# Editing a minibinder against a Paraphaeosphaeria peptidase domain

A tryptophan on a loop near the target's C-terminus is the landmark of this site, lying against two helices of an 87-residue minibinder. The target is a peptidase M12A domain-containing protein from Paraphaeosphaeria, possibly just one domain of it. All structures and outcomes here come from computation, not laboratory measurement.

Target sequence: MWPILGHEFGHVLGFGHEHQRDDRDKHILFNCDKVLGYQQSLAKLMTSGRPLSQQLAHDLLCNDWRTALSIGSTLNAFVYWPTQRMFGSFDKDSIMHYGSEGFSDKRLCTPSTPSGCPITTLNGEYIWPKMKVSAGDAQAAREMYPWREPALPGPARGK

Starting binder: GEHFQFFPADDGTIYLADGKSLPEDDFHRAVDAAPNNPGSLRGRLRRAIDVLVDYLENDQDEDRLEEVMEAANEFAQLIAEVIEEAQ

Predicted structure:
């Protein structure tokens, strides 16, 4: 509960997902077909509007966030978002970074079988959910909101 | 969901859920133009941010949940006021 609230407060402050940064592929592996609902999304895209081949539908679904969004696919939470404001370097510890289990098929994605997970480290390792804001998250907040706190009104002397 | 009320983009623009936008620099200029005291738009916004960040950086205490939710609501209200003033 609390880590979910922390993640959502990050969105309130205007922060997007760390795993959707435009440089994310230098830091994690995205296994698009391991996202829960991938097959349903693929089928929906292939049969809606103009006909698409399976390969083209896959390429759009996994690389074009507008396509994933337009059909209500869970893939829109994983395809990179090239327009989000980025703060500092990629932060693997960010509370805005999904763990490997996010939107996974739990029968395929486990800490001992990370190859079945939507995302892993570059070495194919399981990414544990983040439970706490990182130093990078705190710095991002300072960068976005740099204003000084005003002085308190007197007479708070001696505190 | 995936819709943001307040989304800073990499082109220096802040996009809003209602389809409006403003330059990020104009947002900061509007905040900086407010009087620098605890009751002003600027002071209240900083305090709400500090409550949210402090909660996230420390043990996330259930006893503080109401305070943190109030800070999130205050932040959202103040952001809307800043955006209106900047336009």
């Amino acid at each position: 509960m609390w880590p979910i609230l922390g993640h959502e407060f990050g969105h309130v402050l205007g922060f997007g997902h760390e795993h959707q940064r435009d440089d994310r592929d230098k830091h994690i592996l995205f296994n698009c077909d391991k996202v829960l609902g991938y097959q349903q999304s693929l089928a929906k895209l292939m049969t809606s509007g103009r006909p698409l081949s399976q390969q083209l539908a896959h390429d759009l679904l996994c690389n074009d966030w507008r396509t994933a969004l337009s059909i209500g696919s869970t893939l829109n939470a994983f395809v990179y978002w090239p327009t989000q404001r980025m703060f500092g370097s990629f932060d693997k510890d960010s509370i805005m970074h999904y763990g490997s289990e996010g939107f996974s098929d739990k029968r395929l994605c486990t800490p001992s079988t990370p190859s079945g997970c939507p995302i892993t480290t570059l070495n194919g390792e399981y990414i544990w959910p983040k439970m706490k804001v990182s130093a990078g998250d705190a710095q991002a907040a300072r960068e976005m909101y740099p204003w000084r706190e005003p002085a308190l009104p007197g007479p708070a002397r001696g505190k | 969901g995936e819709h943001f009320q307040f989304f800073p983009a990499d082109d220096g623009t802040i996009y809003l859920a209602d389809g409006k936008s403003l330059p990020e620099d104009d947002f900061h200029r509007a905040v900086d133009a407010a009087p620098n005291n605890p009751g002003s738009l600027r002071g209240r916004l900083r305090r709400a941010i500090d409550v949210l960040v402090d909660y996230l950086e420390n043990d996330q205490d259930e006893d503080r949940l109401e305070e943190v939710m109030e800070a999130a609501n205050e932040f959202a209200q103040l952001i809307a006021e800043v955006i209106e003033e900047a336009q």

## 1. P8L

What does P8L do in the binder's first strand? The variant is predicted to bind about as tightly as the start, which remains the best design so far. Leucine keeps proline's backbone hydrogen bond to target Arg85, adds one to Gly14 and reaches Phe15 and Phe87. Binder Arg46 loses its bond to target Tyr145, perhaps offsetting these gains.

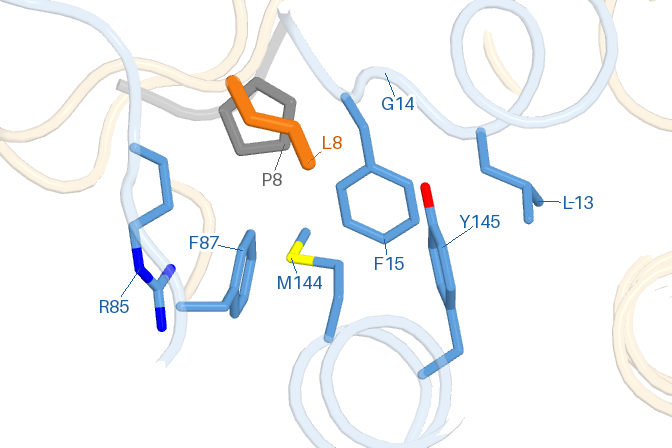
P8L near target Gly14, Phe15, Arg85 and Phe87, with the old side chain gray, the new one orange and target residues blue. Only one of the repeated predictions is pictured each time, with dashes for its possible hydrogen bonds; the text counts only contacts that most of the models share.

## 2. E2R and A9G

How does the binder fare with E2R in its opening loop and A9G in its first strand? It is predicted to bind more weakly, and cannot be placed reliably. Glu2 only grazed the target around His17, as did Ala9 around Gln84, so their contacts explain little. Glycine might loosen the strand, but either edit could be responsible.

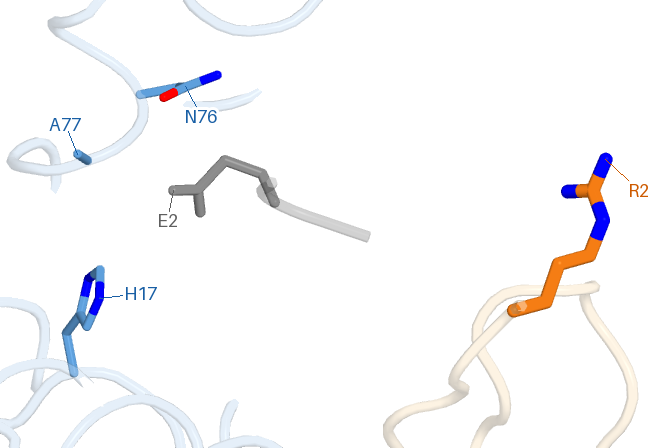
E2R, overlaid on the earlier pose, near target His17, Asn76 and Ala77.

## 3. E24K and L65V

What if E24K in the first helix accompanies L65V in the third? Weaker binding is predicted, with an uncertain pose. Binder Glu24 formed a salt bridge with target Arg85, which lysine would probably repel. The shorter valine may also lose Leu65's contact with target Trp2.

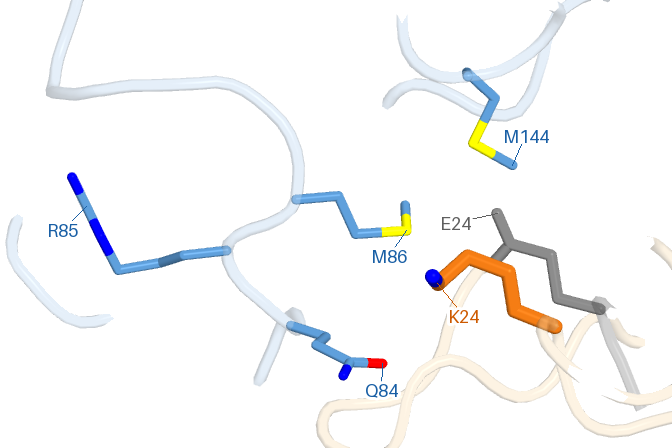
E24K beside target Arg85 and Met144.

## 4. R46Q and L52F

What comes of R46Q and L52F, both in the second helix? This variant is predicted to bind far more tightly and becomes the best design so far. Binder Leu52 rested on target Phe9 and Leu13; phenylalanine keeps both and extends to Gly10, Val133, Asp137 and Ala141, apparently filling space between two target helices.

Binder Gln46 touches target Arg148, giving up arginine's hydrogen bonds to the Tyr145 and Trp147 backbones. Binder Asp50 also no longer sits close to the like-charged target Glu149. Fuller packing is a plausible explanation, although neither edit is tested alone.

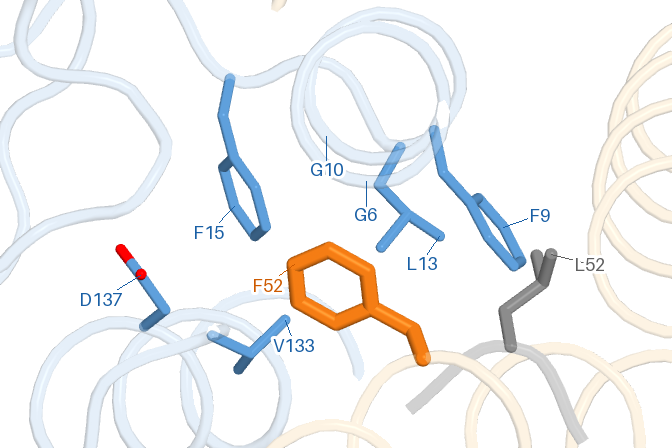
L52F among target Phe9, Gly10, Leu13, Val133 and Asp137.

## 5. D10Y and F75L

Where do D10Y, in a loop, and F75L, in the third helix, take the design? Predicted binding is far weaker, and no dependable pose emerges. Binder Asp10 shared a backbone hydrogen bond with target Thr83, while Phe75 lay against target Val12, Leu13 and Tyr145. Tyrosine may reshape the loop, or leucine may cover that hydrophobic patch poorly.

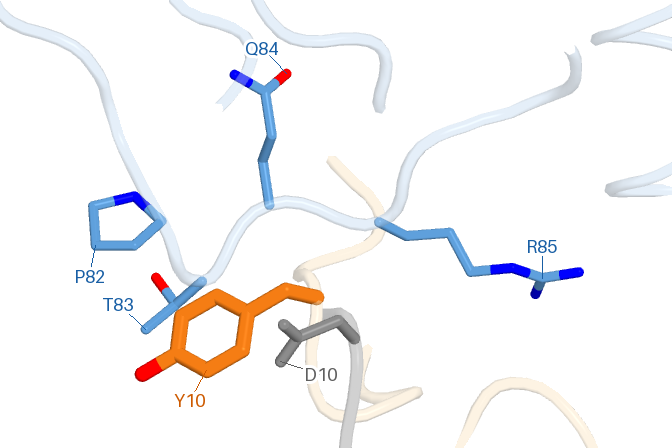
D10Y, overlaid on the earlier pose, near target Pro82, Thr83 and Gln84.

## 6. F75Y

What about F75Y on its own? The variant is predicted to bind far more weakly, with its placement unresolved. The only addition is a hydroxyl, which suggests that the patch around target Val12 and Leu13 lacks either room or a hydrogen-bond partner for it.

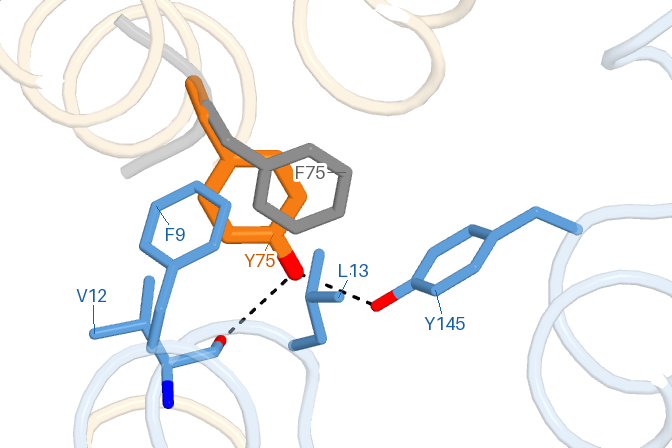
F75Y facing target Phe9, Val12, Leu13 and Tyr145.

## 7. N58S and F75I

How does the loop edit N58S combine with F75I? Binding is expected to be far weaker, and the pose is unreliable. Binder Asn58 had no lasting target contact, so suspicion falls on position 75: isoleucine is hydrophobic, but its branched shape cannot reproduce a flat ring.

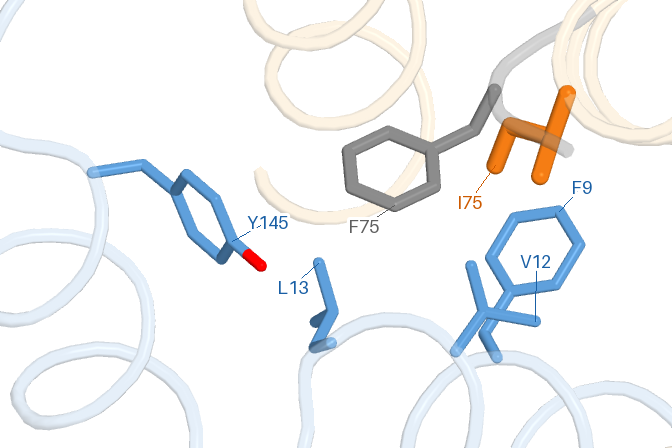
F75I facing target Phe9, Val12, Leu13 and Tyr145.

## 8. L56Q

What happens when L56Q makes the loop after the second helix more polar? The variant is predicted to bind more tightly, and the edit is carried forward. Leucine touched target Val133, Ser134 and Ala135, whereas glutamine lies against Lys132.

Next door, binder Tyr55 gains a backbone hydrogen bond with target Val133, and binder Phe6 picks up target Leu13 and Gly14, though Gln60 leaves target Trp2. The benefit may come from how the loop settles more than from glutamine's own contact.

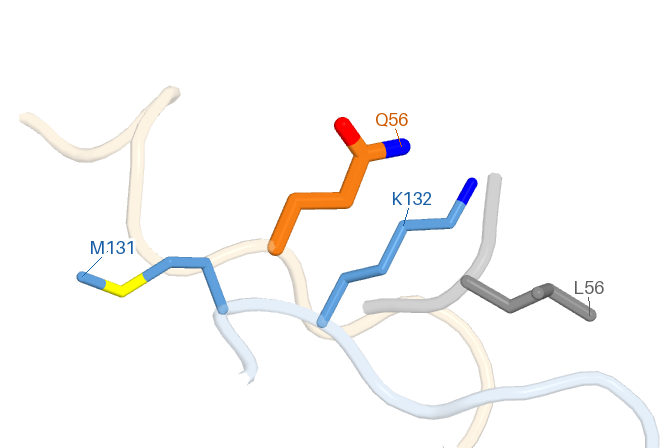
L56Q near target Met131 and Lys132, with the old binder overlaid on the new pose.

## 9. F4Y and F7V

What follows from F4Y in the opening loop and F7V in the first strand? Tighter binding is predicted, making this the best design so far. Both positions stay in contact with target Trp81. Tyrosine also reaches target His11 and Gly16, while the smaller valine lets go of Gln84. A partly polar neighborhood may suit tyrosine, but the credit cannot be divided between the edits.

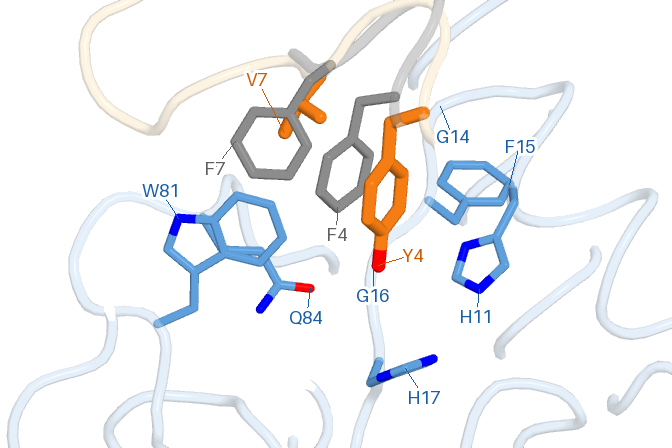
F4Y and F7V around target His11, Gly16, Trp81 and Gln84.

## 10. V51W and A71E

How do the second and third helices take V51W and A71E? The variant is predicted to bind far more weakly. Both original residues touched target Phe9. Tryptophan keeps that contact and adds target Trp2, but glutamate finds no steady partner. Binder Tyr55 loses its backbone bond to target Val133, and binder Phe75 parts from target Tyr145. Added bulk or charge beside this hydrophobic surface may displace the helices.

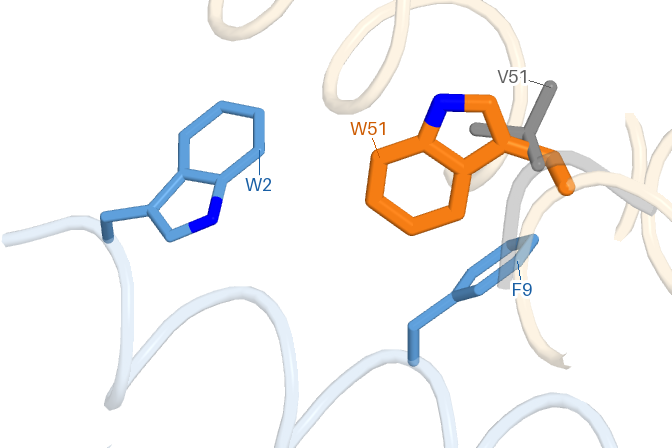
V51W beside target Trp2 and Phe9.

## 11. F27Y and Y55W

What is the effect of two aromatic swaps, F27Y in the first helix and Y55W in a loop? Modelled binding becomes far weaker, with no trustworthy pose. Binder Phe27 leaned on target Tyr145, while Tyr55 fitted against target Leu5, Gly6 and Val133, hydrogen-bonding to the Gly6 backbone. Tryptophan may not reproduce that fit, and a hydroxyl at position 27 may be hard to bury.

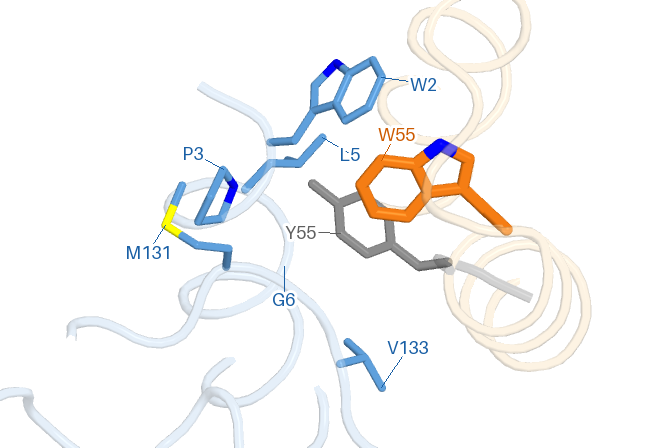
Y55W near target Trp2, Leu5, Gly6 and Val133.

## 12. D10Y and F75V

What if D10Y returns, this time with F75V? The variant is predicted to bind far more weakly and cannot be positioned with confidence. Valine is probably too short to span target Val12, Leu13 and Tyr145. Because D10Y appears only alongside edits to binder Phe75, its own effect near target Thr83 remains unknown.

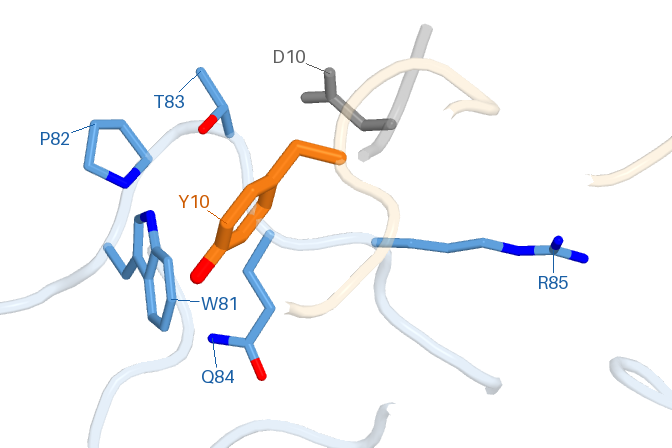
D10Y, overlaid on the earlier pose, near target Trp81, Thr83 and Arg85.

## 13. F6A

How does the first strand respond to F6A? Far weaker binding is predicted, and the arrangement of the complex becomes uncertain. The ring of binder Phe6 covered target Leu13 and Gly14. Glycine lets a ring approach the backbone closely, so alanine's methyl group probably leaves a gap.

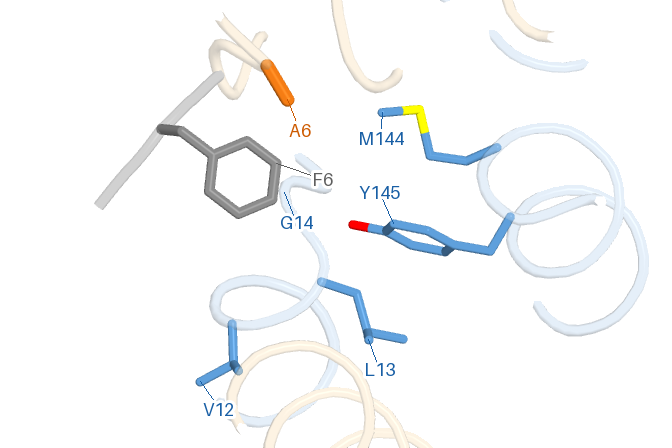
F6A, overlaid on the earlier pose, near target Leu13, Gly14 and Met144.

## 14. I14M and F27Y

What does I14M in the second strand do together with F27Y? This variant is expected to bind far more weakly, without a clear pose. Binder Ile14 only brushed target Met144. Both variants carrying F27Y fare badly, hinting that a hydroxyl is unwelcome beside target Tyr145, though methionine could also disturb the binder's own packing.

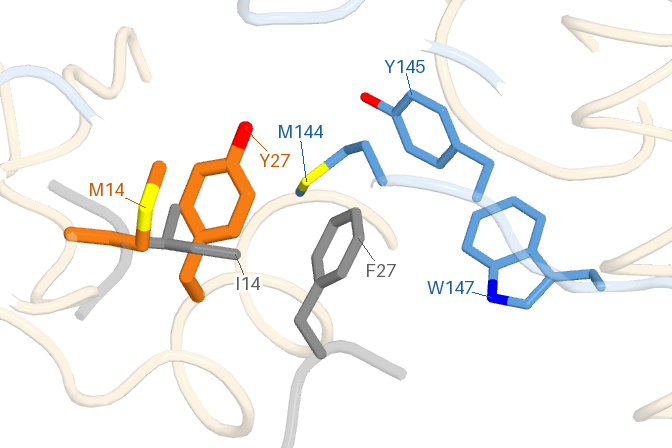
F27Y and I14M near target Met144, Tyr145 and Trp147.

## 15. D59E and A76L

How do D59E in a loop and A76L in the third helix turn out? The variant is predicted to bind more weakly. Position 59 has no stable target contact either way, while leucine presses on target Val12, which alanine scarcely reached. Binder Glu2 loses a hydrogen bond to target Tyr98, and binder Phe52 loses target Asp137, so the extra bulk may shift the binder.

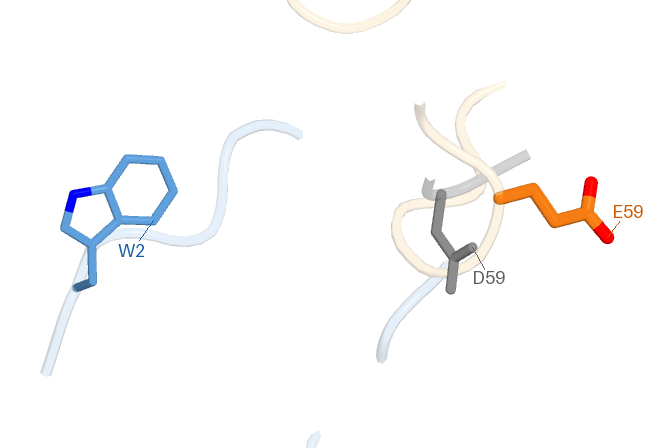
D59E shown with target Trp2.

## The resulting design

The best design overall is variant 9, which carries F4Y, F7V, R46Q, L52F and L56Q. It is predicted to bind far more tightly than the start, with a confidently modelled interface.

Final binder: GEHYQFVPADDGTIYLADGKSLPEDDFHRAVDAAPNNPGSLRGRLQRAIDVFVDYQENDQDEDRLEEVMEAANEFAQLIAEVIEEAQ

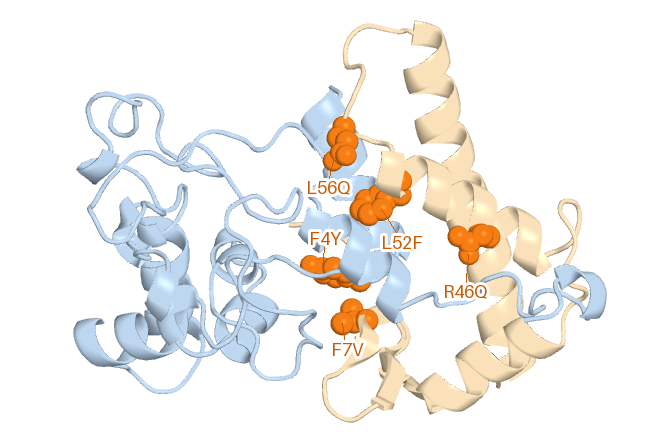
The final complex, with the target pale blue, the binder pale orange and side chains that differ from the start as orange spheres.

## What this target wants

The predictions favor phenylalanine at binder positions 6, 52 and 75, surrounding target Leu13 on the hydrophobic surface that includes Phe9 and Tyr145. Single edits support Phe6 and Phe75. The evidence for Phe52 with Gln46, Tyr4 with Val7, and keeping Phe27 comes from paired edits. Binder Val31, Leu45 and Ile49 give target Trp147 an aliphatic cushion, though they are never varied.

Around this core, the models favor polar partners: Gln56 beside a Tyr55 that bonds to the target backbone, and an acidic Glu24 facing target Arg85. They argue against trimming Phe6 or replacing Phe75, even with tyrosine, and less directly against added bulk or charge at binder positions 51, 55, 71 and 76.